User: The target is a nuclear transport factor 2 family protein from Actinomycetes.

Target sequence: MTAPSTGNTASTGYTPSPTDVAGVLAWFENFDALAVAKDVEAMADQAMFPLNEVSDGKAESYDRARYIAQMTSELGGSEQVDMVSVRTPTFLNENLVFVVTDATITVGDSSQQVRYGDLLVKCAGDWKFQTMVQGGWTDF

Starting antibody Fv, numbered sequentially along each chain: VH: QVQLQQSGAELARPGASVKLSCKASGYSIRYGQAQWLKQRPGQGLEWIGAINLKGGITKFTQKFKDKATLTADKSSTTAYMQLSSLASEDSAVYYCARRFIYLPERDYWGQGTTLTVSS VL: QAVVTQESALTTSPGETVTLTCRSSTGAVTTGNKANWVQEKPDHLFTGLIGGTSKRAPGVPARFSGSLIGDKAALIITGAQTEDEAIYFCALKFNGVSVFGGGTKLTVL

This is the structural model for those sequences.
Amino acid sequence: MTAPSTGNTASTGYTPSPTDVAGVLAWFENFDALAVAKDVEAMADQAMFPLNEVSDGKAESYDRARYIAQMTSELGGSEQVDMVSVRTPTFLNENLVFVVTDATITVGDSSQQVRYGDLLVKCAGDWKFQTMVQGGWTDF
Amino acid sequence: QVQLQQSGAELARPGASVKLSCKASGYSIRYGQAQWLKQRPGQGLEWIGAINLKGGITKFTQKFKDKATLTADKSSTTAYMQLSSLASEDSAVYYCARRFIYLPERDYWGQGTTLTVSS
Amino acid sequence: QAVVTQESALTTSPGETVTLTCRSSTGAVTTGNKANWVQEKPDHLFTGLIGGTSKRAPGVPARFSGSLIGDKAALIITGAQTEDEAIYFCALKFNGVSVFGGGTKLTVL
Repeated sequence: MTAPSTGNTASTGYTPSPTDVAGVLAWFENFDALAVAKDVEAMADQAMFPLNEVSDGKAESYDRARYIAQMTSELGGSEQVDMVSVRTPTFLNENLVFVVTDATITVGDSSQQVRYGDLLVKCAGDWKFQTMVQGGWTDF
Repeated sequence: QVQLQQSGAELARPGASVKLSCKASGYSIRYGQAQWLKQRPGQGLEWIGAINLKGGITKFTQKFKDKATLTADKSSTTAYMQLSSLASEDSAVYYCARRFIYLPERDYWGQGTTLTVSS
Repeated sequence: QAVVTQESALTTSPGETVTLTCRSSTGAVTTGNKANWVQEKPDHLFTGLIGGTSKRAPGVPARFSGSLIGDKAALIITGAQTEDEAIYFCALKFNGVSVFGGGTKLTVL
């Protein structure tokens, strides 16, 4: 006896367990902690290289050295930037998950909401971050 | 604190090109935008254009679309503006201003670079 | 191209409230124009005050506020002080292009 939730709702052909979803969310909690600690080497260990970055009208690939240089520069600011994130995973299959992040960035008493995406790939049982997707760069 | 350092004064001949720089310290480039402005006495501020440092997408005021080229060094926090086919009307003080794309009130200004075009 | 218009000069006194305005040639100013206010003090010292119409920059005194009033963007200085004597520029955004007004010279006597 099967009881589909809506009967006609299409799925991606893979339905993750709550444990699978929790595992992805825990991965991001760890990655966020590494970013707070400014541990760029450990952040790079969480990535599969070449790492892709896709934005409005542009795509490029990073090797490990370039990723470390980019993150060192991005995390080197003296202003305290707080980010509160809500993540929504969508599994393409058991080895591929696309995660939409809705975040609030706060600097002092100023805040703004942003949305971006990440593709995670399972490598030898561990999630690795392989593609960053962030739009809105055509806004001026 | 965010500090912007613009390159030093330039003296150029008509028809030449010049490349001005704007280096930021204490500034995250992930959400950064570099804007360039021109100020001549009696004309106020003119917005030349901007580059979104993530991805390198640019926008210009129509007047400057064929005059200015904006770039940035991805391994550092330096933004560049190249001005081509220089003429006497290009003599001005040029400002770099940096802000976060998502936090527009975070608007930091450089000290300006004086460009003199003379024959 | 749009033209952005500001008062050329205003005079106020310490303790008074003064309102600087920023008009668009294309119609009413909206939040989509992302009004940006910048202060210029002597020796070309530029300081961003307000972005996104009403968001105050860090370290900017609370007496500065930004809003839309009628068809214009406005910078309001509540309780002006002598150190507020400066030139104030407004910039409005149109399809990603910022257009600066001519600036308002504020004198505080």

Advisor: Every structure and binding outcome here comes from computation rather than experiment.

User: Would heavy S28Y, G55Y and K59F hurt how this binder sticks to the target?

Advisor: Yes, they're predicted to hurt. Originally, heavy Ser28 hydrogen-bonds to target Glu74's backbone, heavy Gly55's backbone bonds to target Lys58, and heavy Lys59 rests against target Phe140. The variant cannot be placed reliably, so the cause is unclear.

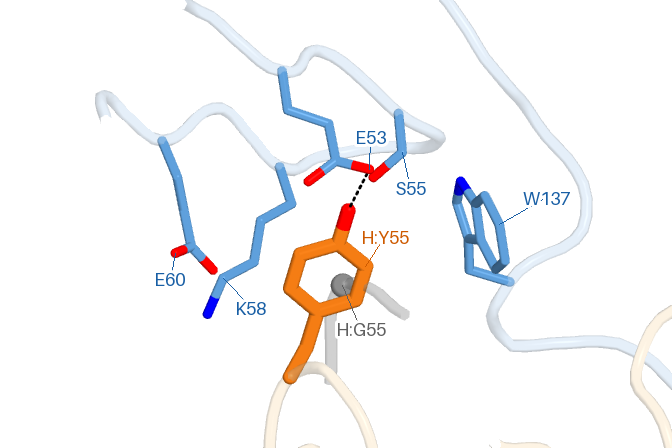
Heavy G55Y near target Lys58 and Trp137, with the old side chain gray, the new orange and target residues blue. In every panel, a dashed line is a polar contact in that particular model; the text follows the consensus of the predictions, so the two can differ.

User: Would you keep the heavy N52R variant or drop it?

Advisor: Either way; predicted binding hardly shifts, so the starting design remains the incumbent. Heavy Asn52 hydrogen-bonds to the target backbone at Trp137 and Asp139. Arginine's placement is uncertain, leaving the tolerance unexplained.

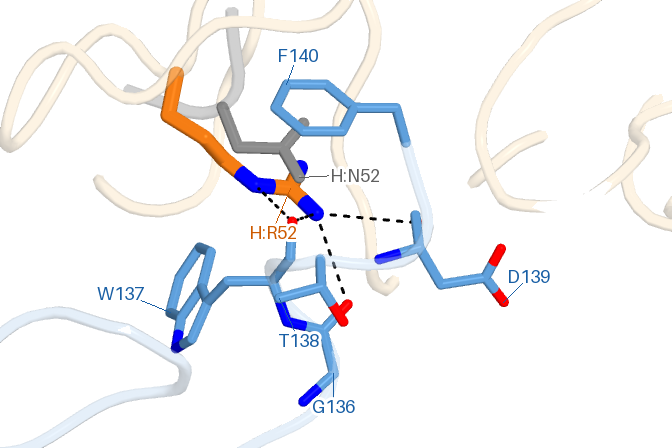
Heavy N52R near target Trp137, Asp139 and Phe140.

User: Is it true that heavy I57P and E105L with light R56P would leave binding unaffected?

Advisor: No, binding is expected to drop. Heavy Ile57 normally lies against target Phe140, while heavy Glu105 hydrogen-bonds to target Ser110, which light Arg56 grazes. Leucine's side chain cannot make that bond and prolines may distort the loops, but no dependable structure confirms this.

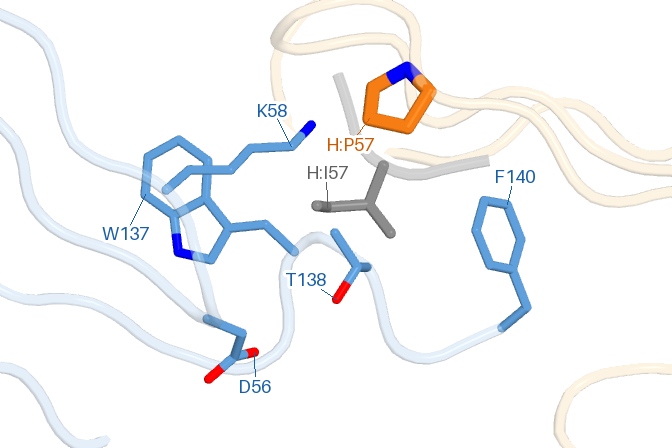
Heavy I57P near target Thr138 and Phe140.

User: What do heavy G26V and light G96D do to affinity?

Advisor: They lower predicted affinity. Heavy Gly26 skims the target's Gly76 to Ser78 stretch, and light Gly96 skims target Phe140. Such faint contacts don't explain the loss, and the new geometry is uncertain.

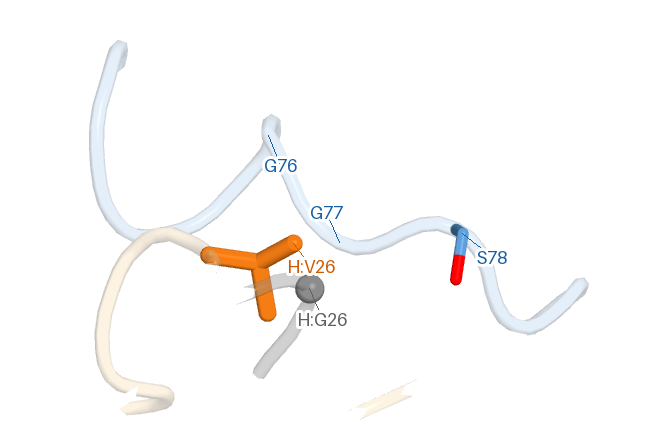
Heavy G26V, overlaid on the earlier pose, near target Gly76, Gly77 and Ser78.

User: Is the heavy K59L variant a stronger binder?

Advisor: No, it's predicted to bind about as well. Leucine lies against target Phe140 as lysine does, suggesting that this contact needs hydrocarbon more than charge. The incumbent stays.

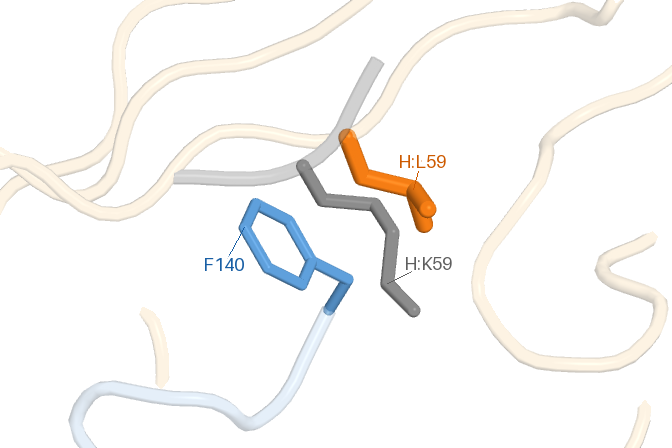
Heavy K59L beside target Phe140.

User: Would heavy Y102G hurt binding?

Advisor: No, it's actually predicted to help, and this variant becomes the incumbent. Tyrosine contacts target Gln112 and Val114 and hydrogen-bonds to target Gly135's backbone, whereas glycine only brushes target Gln112. Hydrogen bonds elsewhere disappear too, so the contacts don't explain the gain.

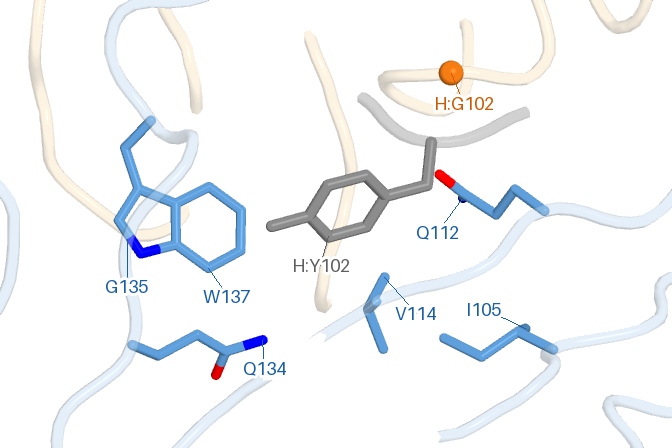
Heavy Y102G near target Gln112, Val114 and Gly135.

User: Would you keep or drop a variant with heavy I57F, K59Y and R106G?

Advisor: Drop it; predicted binding suffers. Heavy Arg106 forms a salt bridge with target Glu79 and a hydrogen bond to target Val107's backbone. Removing that side chain may be costly, or the new rings may crowd target Phe140, which heavy Ile57 and Lys59 touch. The modelled arrangement is too uncertain to tell.

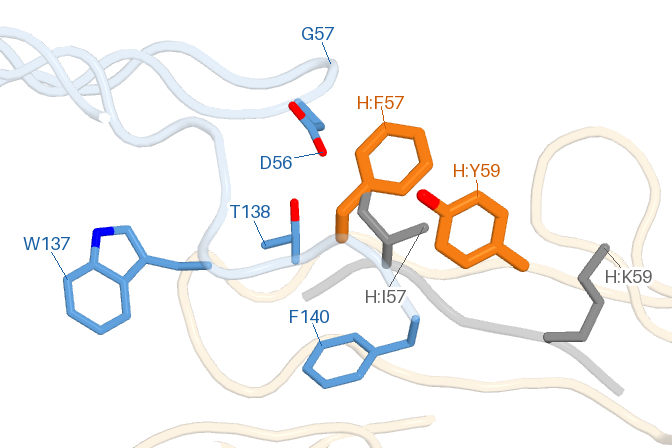
Heavy I57F and K59Y near target Trp137, Thr138 and Phe140.

User: Is it true that heavy G55Y and L103S would leave binding unaffected?

Advisor: No, predicted binding falls. Heavy Gly55 only grazes target Lys58, but heavy Leu103 nestles against target Val107 and Ser110 through Gln112. Small, polar serine plausibly covers that strand surface poorly, though the variant has no trustworthy placement and neither substitution is isolated.

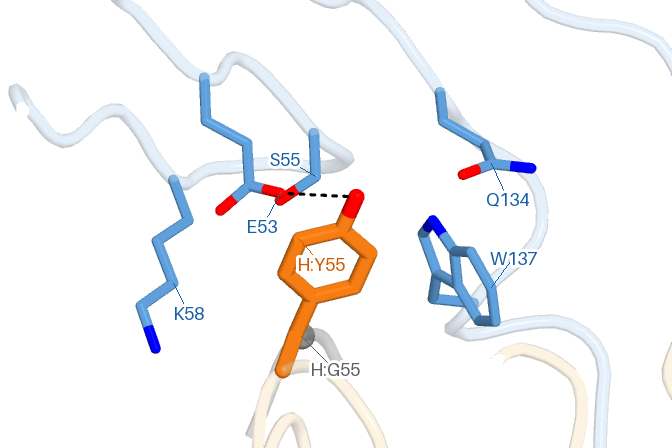
Heavy G55Y near target Glu53, Lys58 and Trp137.

User: What does light G96N do to affinity?

Advisor: Nothing meaningful; computed affinity holds steady, and the incumbent stays. Where glycine hardly reaches target Phe140, asparagine leans on it and hydrogen-bonds to the target backbone at Thr138 and Phe140. Those bonds may merely repay the cost of displacing water.

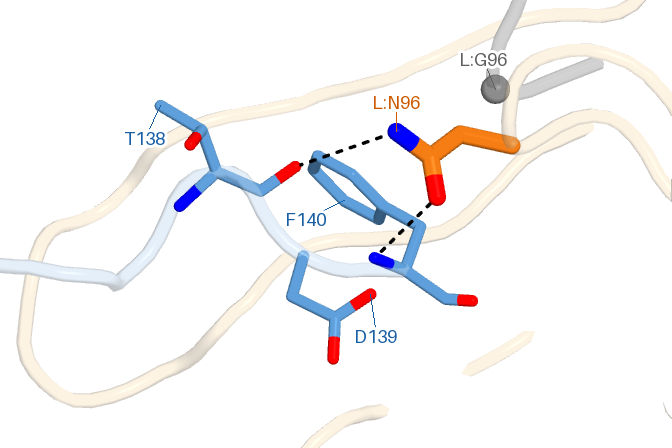
Light G96N near target Thr138, Asp139 and Phe140.

User: Is the heavy Y31F variant a stronger binder?

Advisor: No, predicted binding is similar, so tyrosine stays. Both rings sit against target Ile105 and Trp137, suggesting that the hydroxyl adds little here.

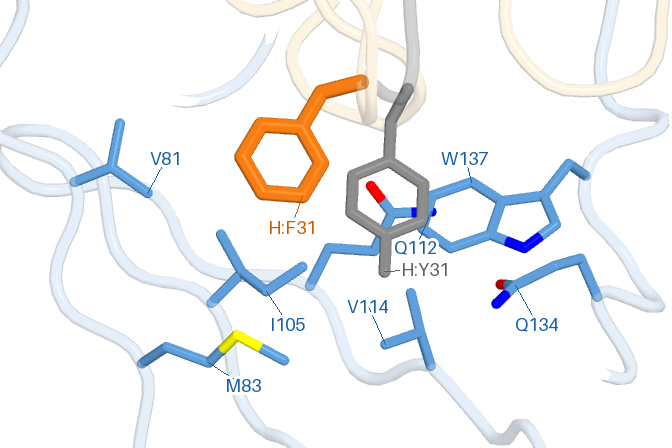
Heavy Y31F near target Ile105 and Trp137.

User: Would heavy G102Y and L103F hurt binding?

Advisor: No, they're expected to help, making this the incumbent. The restored tyrosine again lies against target Gln112 and Val114, while phenylalanine keeps leucine's partners and adds target Ile105. Heavy Gly26 and Tyr108 gain hydrogen bonds to target Ser78 and Glu79, respectively. Only heavy L103F now separates this design from the start, so broader hydrophobic coverage plausibly helps in this setting.

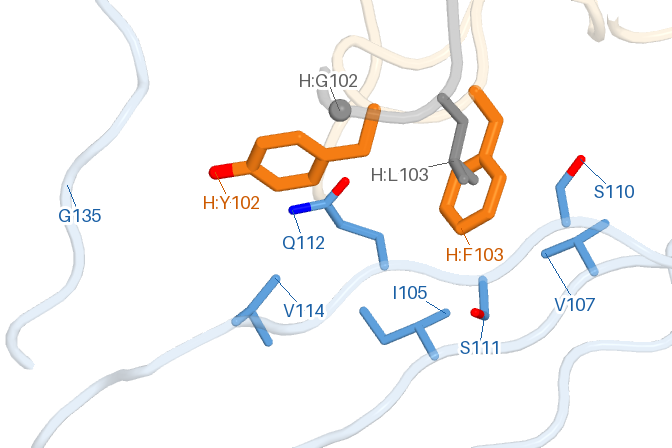
Heavy G102Y and L103F near target Ile105, Val107, Gln112 and Val114.

User: Would you keep or drop the variant with heavy G26K, G55F and F103L?

Advisor: Keep it as the incumbent; predicted binding improves. Heavy Phe55 replaces glycine's backbone hydrogen bond with packing against target Glu53, Lys58 and Trp137, whose ring suits an aromatic neighbor. Heavy Lys26 lies against oppositely charged target Glu79, and hydrogen bonding to target Ser78 passes from heavy position 26 to heavy Tyr27. Heavy Leu103 gives up target Ile105, and some hydrogen bonds elsewhere vanish. No single substitution can take the credit.

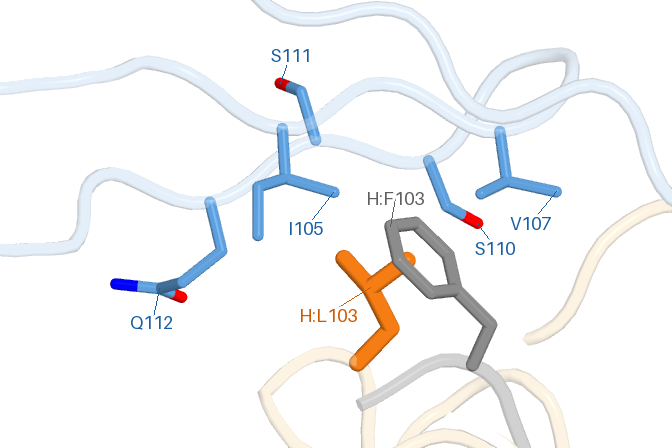
Heavy F103L near target Ile105, Val107 and Gln112.

User: Is it true that heavy I29F would leave binding unaffected?

Advisor: No, predicted binding drops sharply. Isoleucine fits against the target helix at Ser73 and Glu74, whereas phenylalanine meets target Val81 instead. Heavy Tyr27 also loses its contact with target Gly77 and its hydrogen bonds to target Ser78, suggesting that the bulky ring displaces this heavy-chain loop.

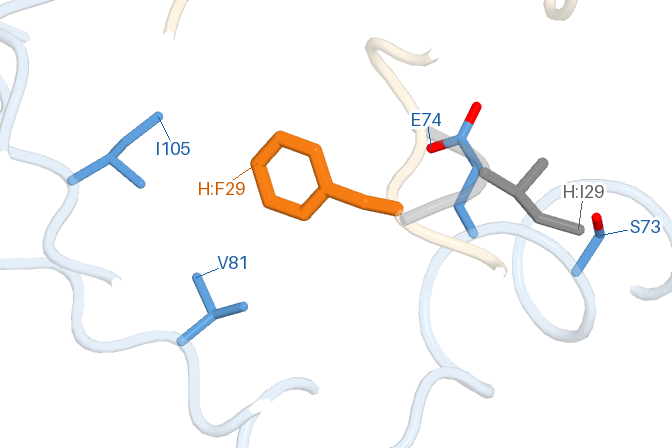
Heavy I29F near target Ser73, Glu74 and Val81.

User: What do heavy F55T and R106N do to affinity?

Advisor: They lower predicted affinity greatly. Threonine offers less surface than phenylalanine to target Glu53, Lys58 and Trp137, and short, neutral asparagine cannot reproduce arginine's salt bridge to target Glu79. Either could matter, but the new contacts are unresolved.

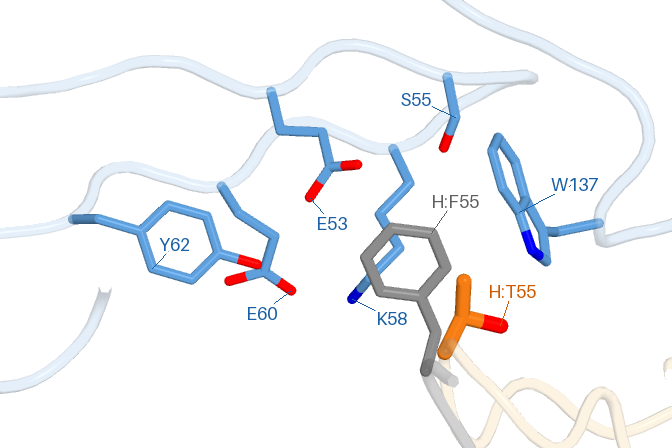
Heavy F55T, overlaid on the earlier pose, near target Glu53, Lys58 and Trp137.

User: Is the variant with heavy I29F and light G96N a stronger binder?

Advisor: No, it's predicted to be much weaker. Heavy Phe29 trades isoleucine's fit against the target helix for a glancing contact with target Glu74, and heavy Tyr27 again loses its bonds to target Ser78. Light Asn96 only skims target Thr138 through Phe140, apparently offering little compensation.

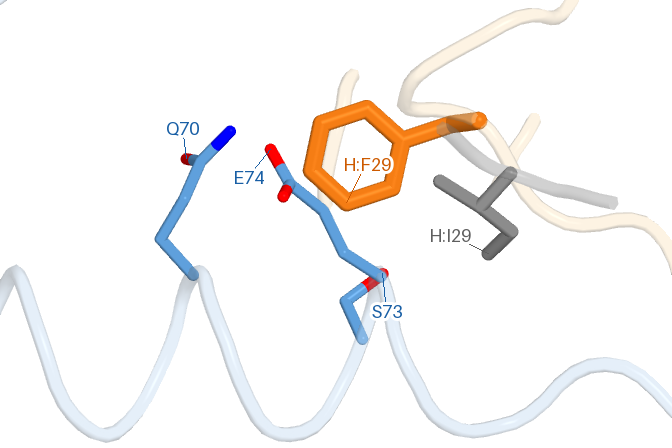
Heavy I29F near target Gln70, Ser73 and Glu74.

User: Would heavy I29F, R99M and L103F hurt binding?

Advisor: Yes, they're predicted to hurt badly. Heavy Phe29 leaves the helix for target Glu79 and Val81, and heavy Tyr27 loses its backbone bonds to target Ser78 and Glu79. Heavy Phe103 adds target Ile105, while neither residue at heavy position 99 steadily touches the target. Heavy I29F is the likeliest cause, given its effect alone.

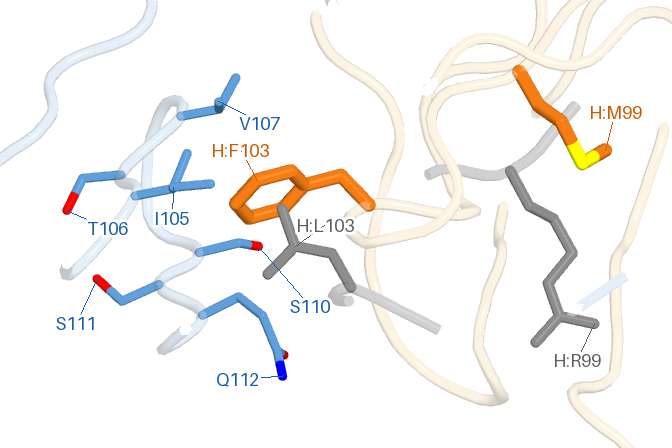
Heavy L103F and R99M with target Ile105, Val107 and Gln112.

User: Would you keep or drop the variant with heavy L103F and light K93R?

Advisor: Drop it; modelled binding suffers. Light Arg93 retains the contacts with target Phe140 but loses lysine's salt bridge to target Asp139, so charge alone seems insufficient. Heavy Phe103 reaches target Ile105, yet heavy Phe100 loses target Val107. Either substitution could be responsible.

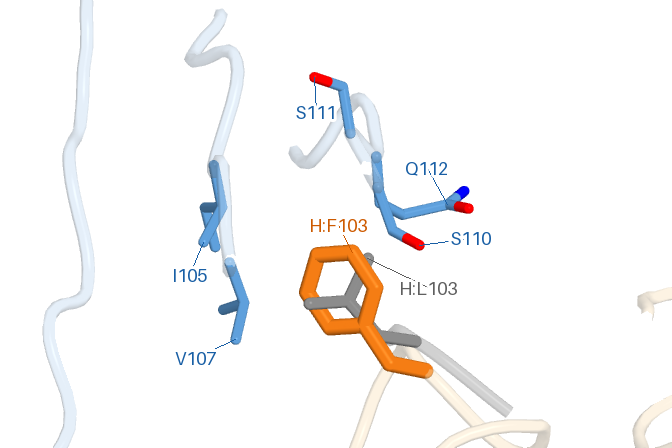
Heavy L103F near target Ile105, Val107 and Ser110.

User: Which design is best overall, and what does this target want?

Advisor: The best design differs from the start by heavy G26K and G55F. It is predicted to bind far better, with moderate confidence in its interface.

Its sequence: VH: QVQLQQSGAELARPGASVKLSCKASKYSIRYGQAQWLKQRPGQGLEWIGAINLKFGITKFTQKFKDKATLTADKSSTTAYMQLSSLASEDSAVYYCARRFIYLPERDYWGQGTTLTVSS VL: QAVVTQESALTTSPGETVTLTCRSSTGAVTTGNKANWVQEKPDHLFTGLIGGTSKRAPGVPARFSGSLIGDKAALIITGAQTEDEAIYFCALKFNGVSVFGGGTKLTVL

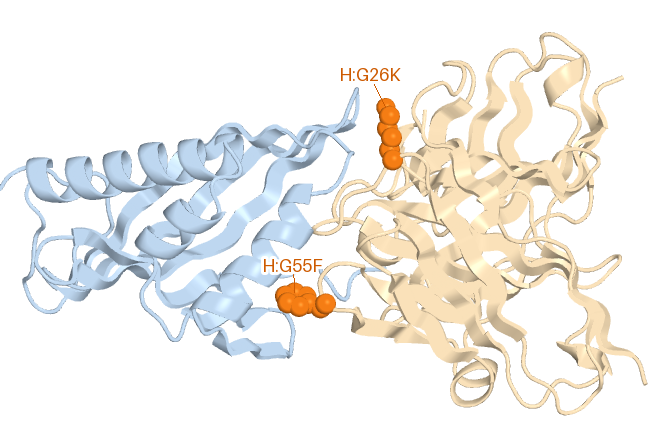
The final complex, with the target pale blue, the binder pale orange, and heavy G26K and G55F as orange spheres.

The predictions favor heavy Lys26 and Phe55 together, beside target Glu79 and Trp137 respectively. They also favor a compact, branched side chain like heavy Ile29 against the target helix, with heavy Tyr27's backbone bonded to the following target loop. The hydrophobic strand surface around target Ile105, Val107 and Val114 accepts an aromatic at heavy position 31, along with heavy Tyr102 and Leu103, though preferences at those last two positions appear to depend on context. Positive side chains meet the target's acids: heavy Arg30 and Lys54 at target Glu74, heavy Arg106 at target Glu79, and light Lys34 and Lys93 at target Asp139.

The clearest thing to avoid is phenylalanine at heavy position 29. Replacing heavy Arg106, putting serine at heavy position 103 and adding loop prolines also look unfavorable, although each appears only in combination. Extra hydrogen bonds alone do not ensure stronger predicted binding.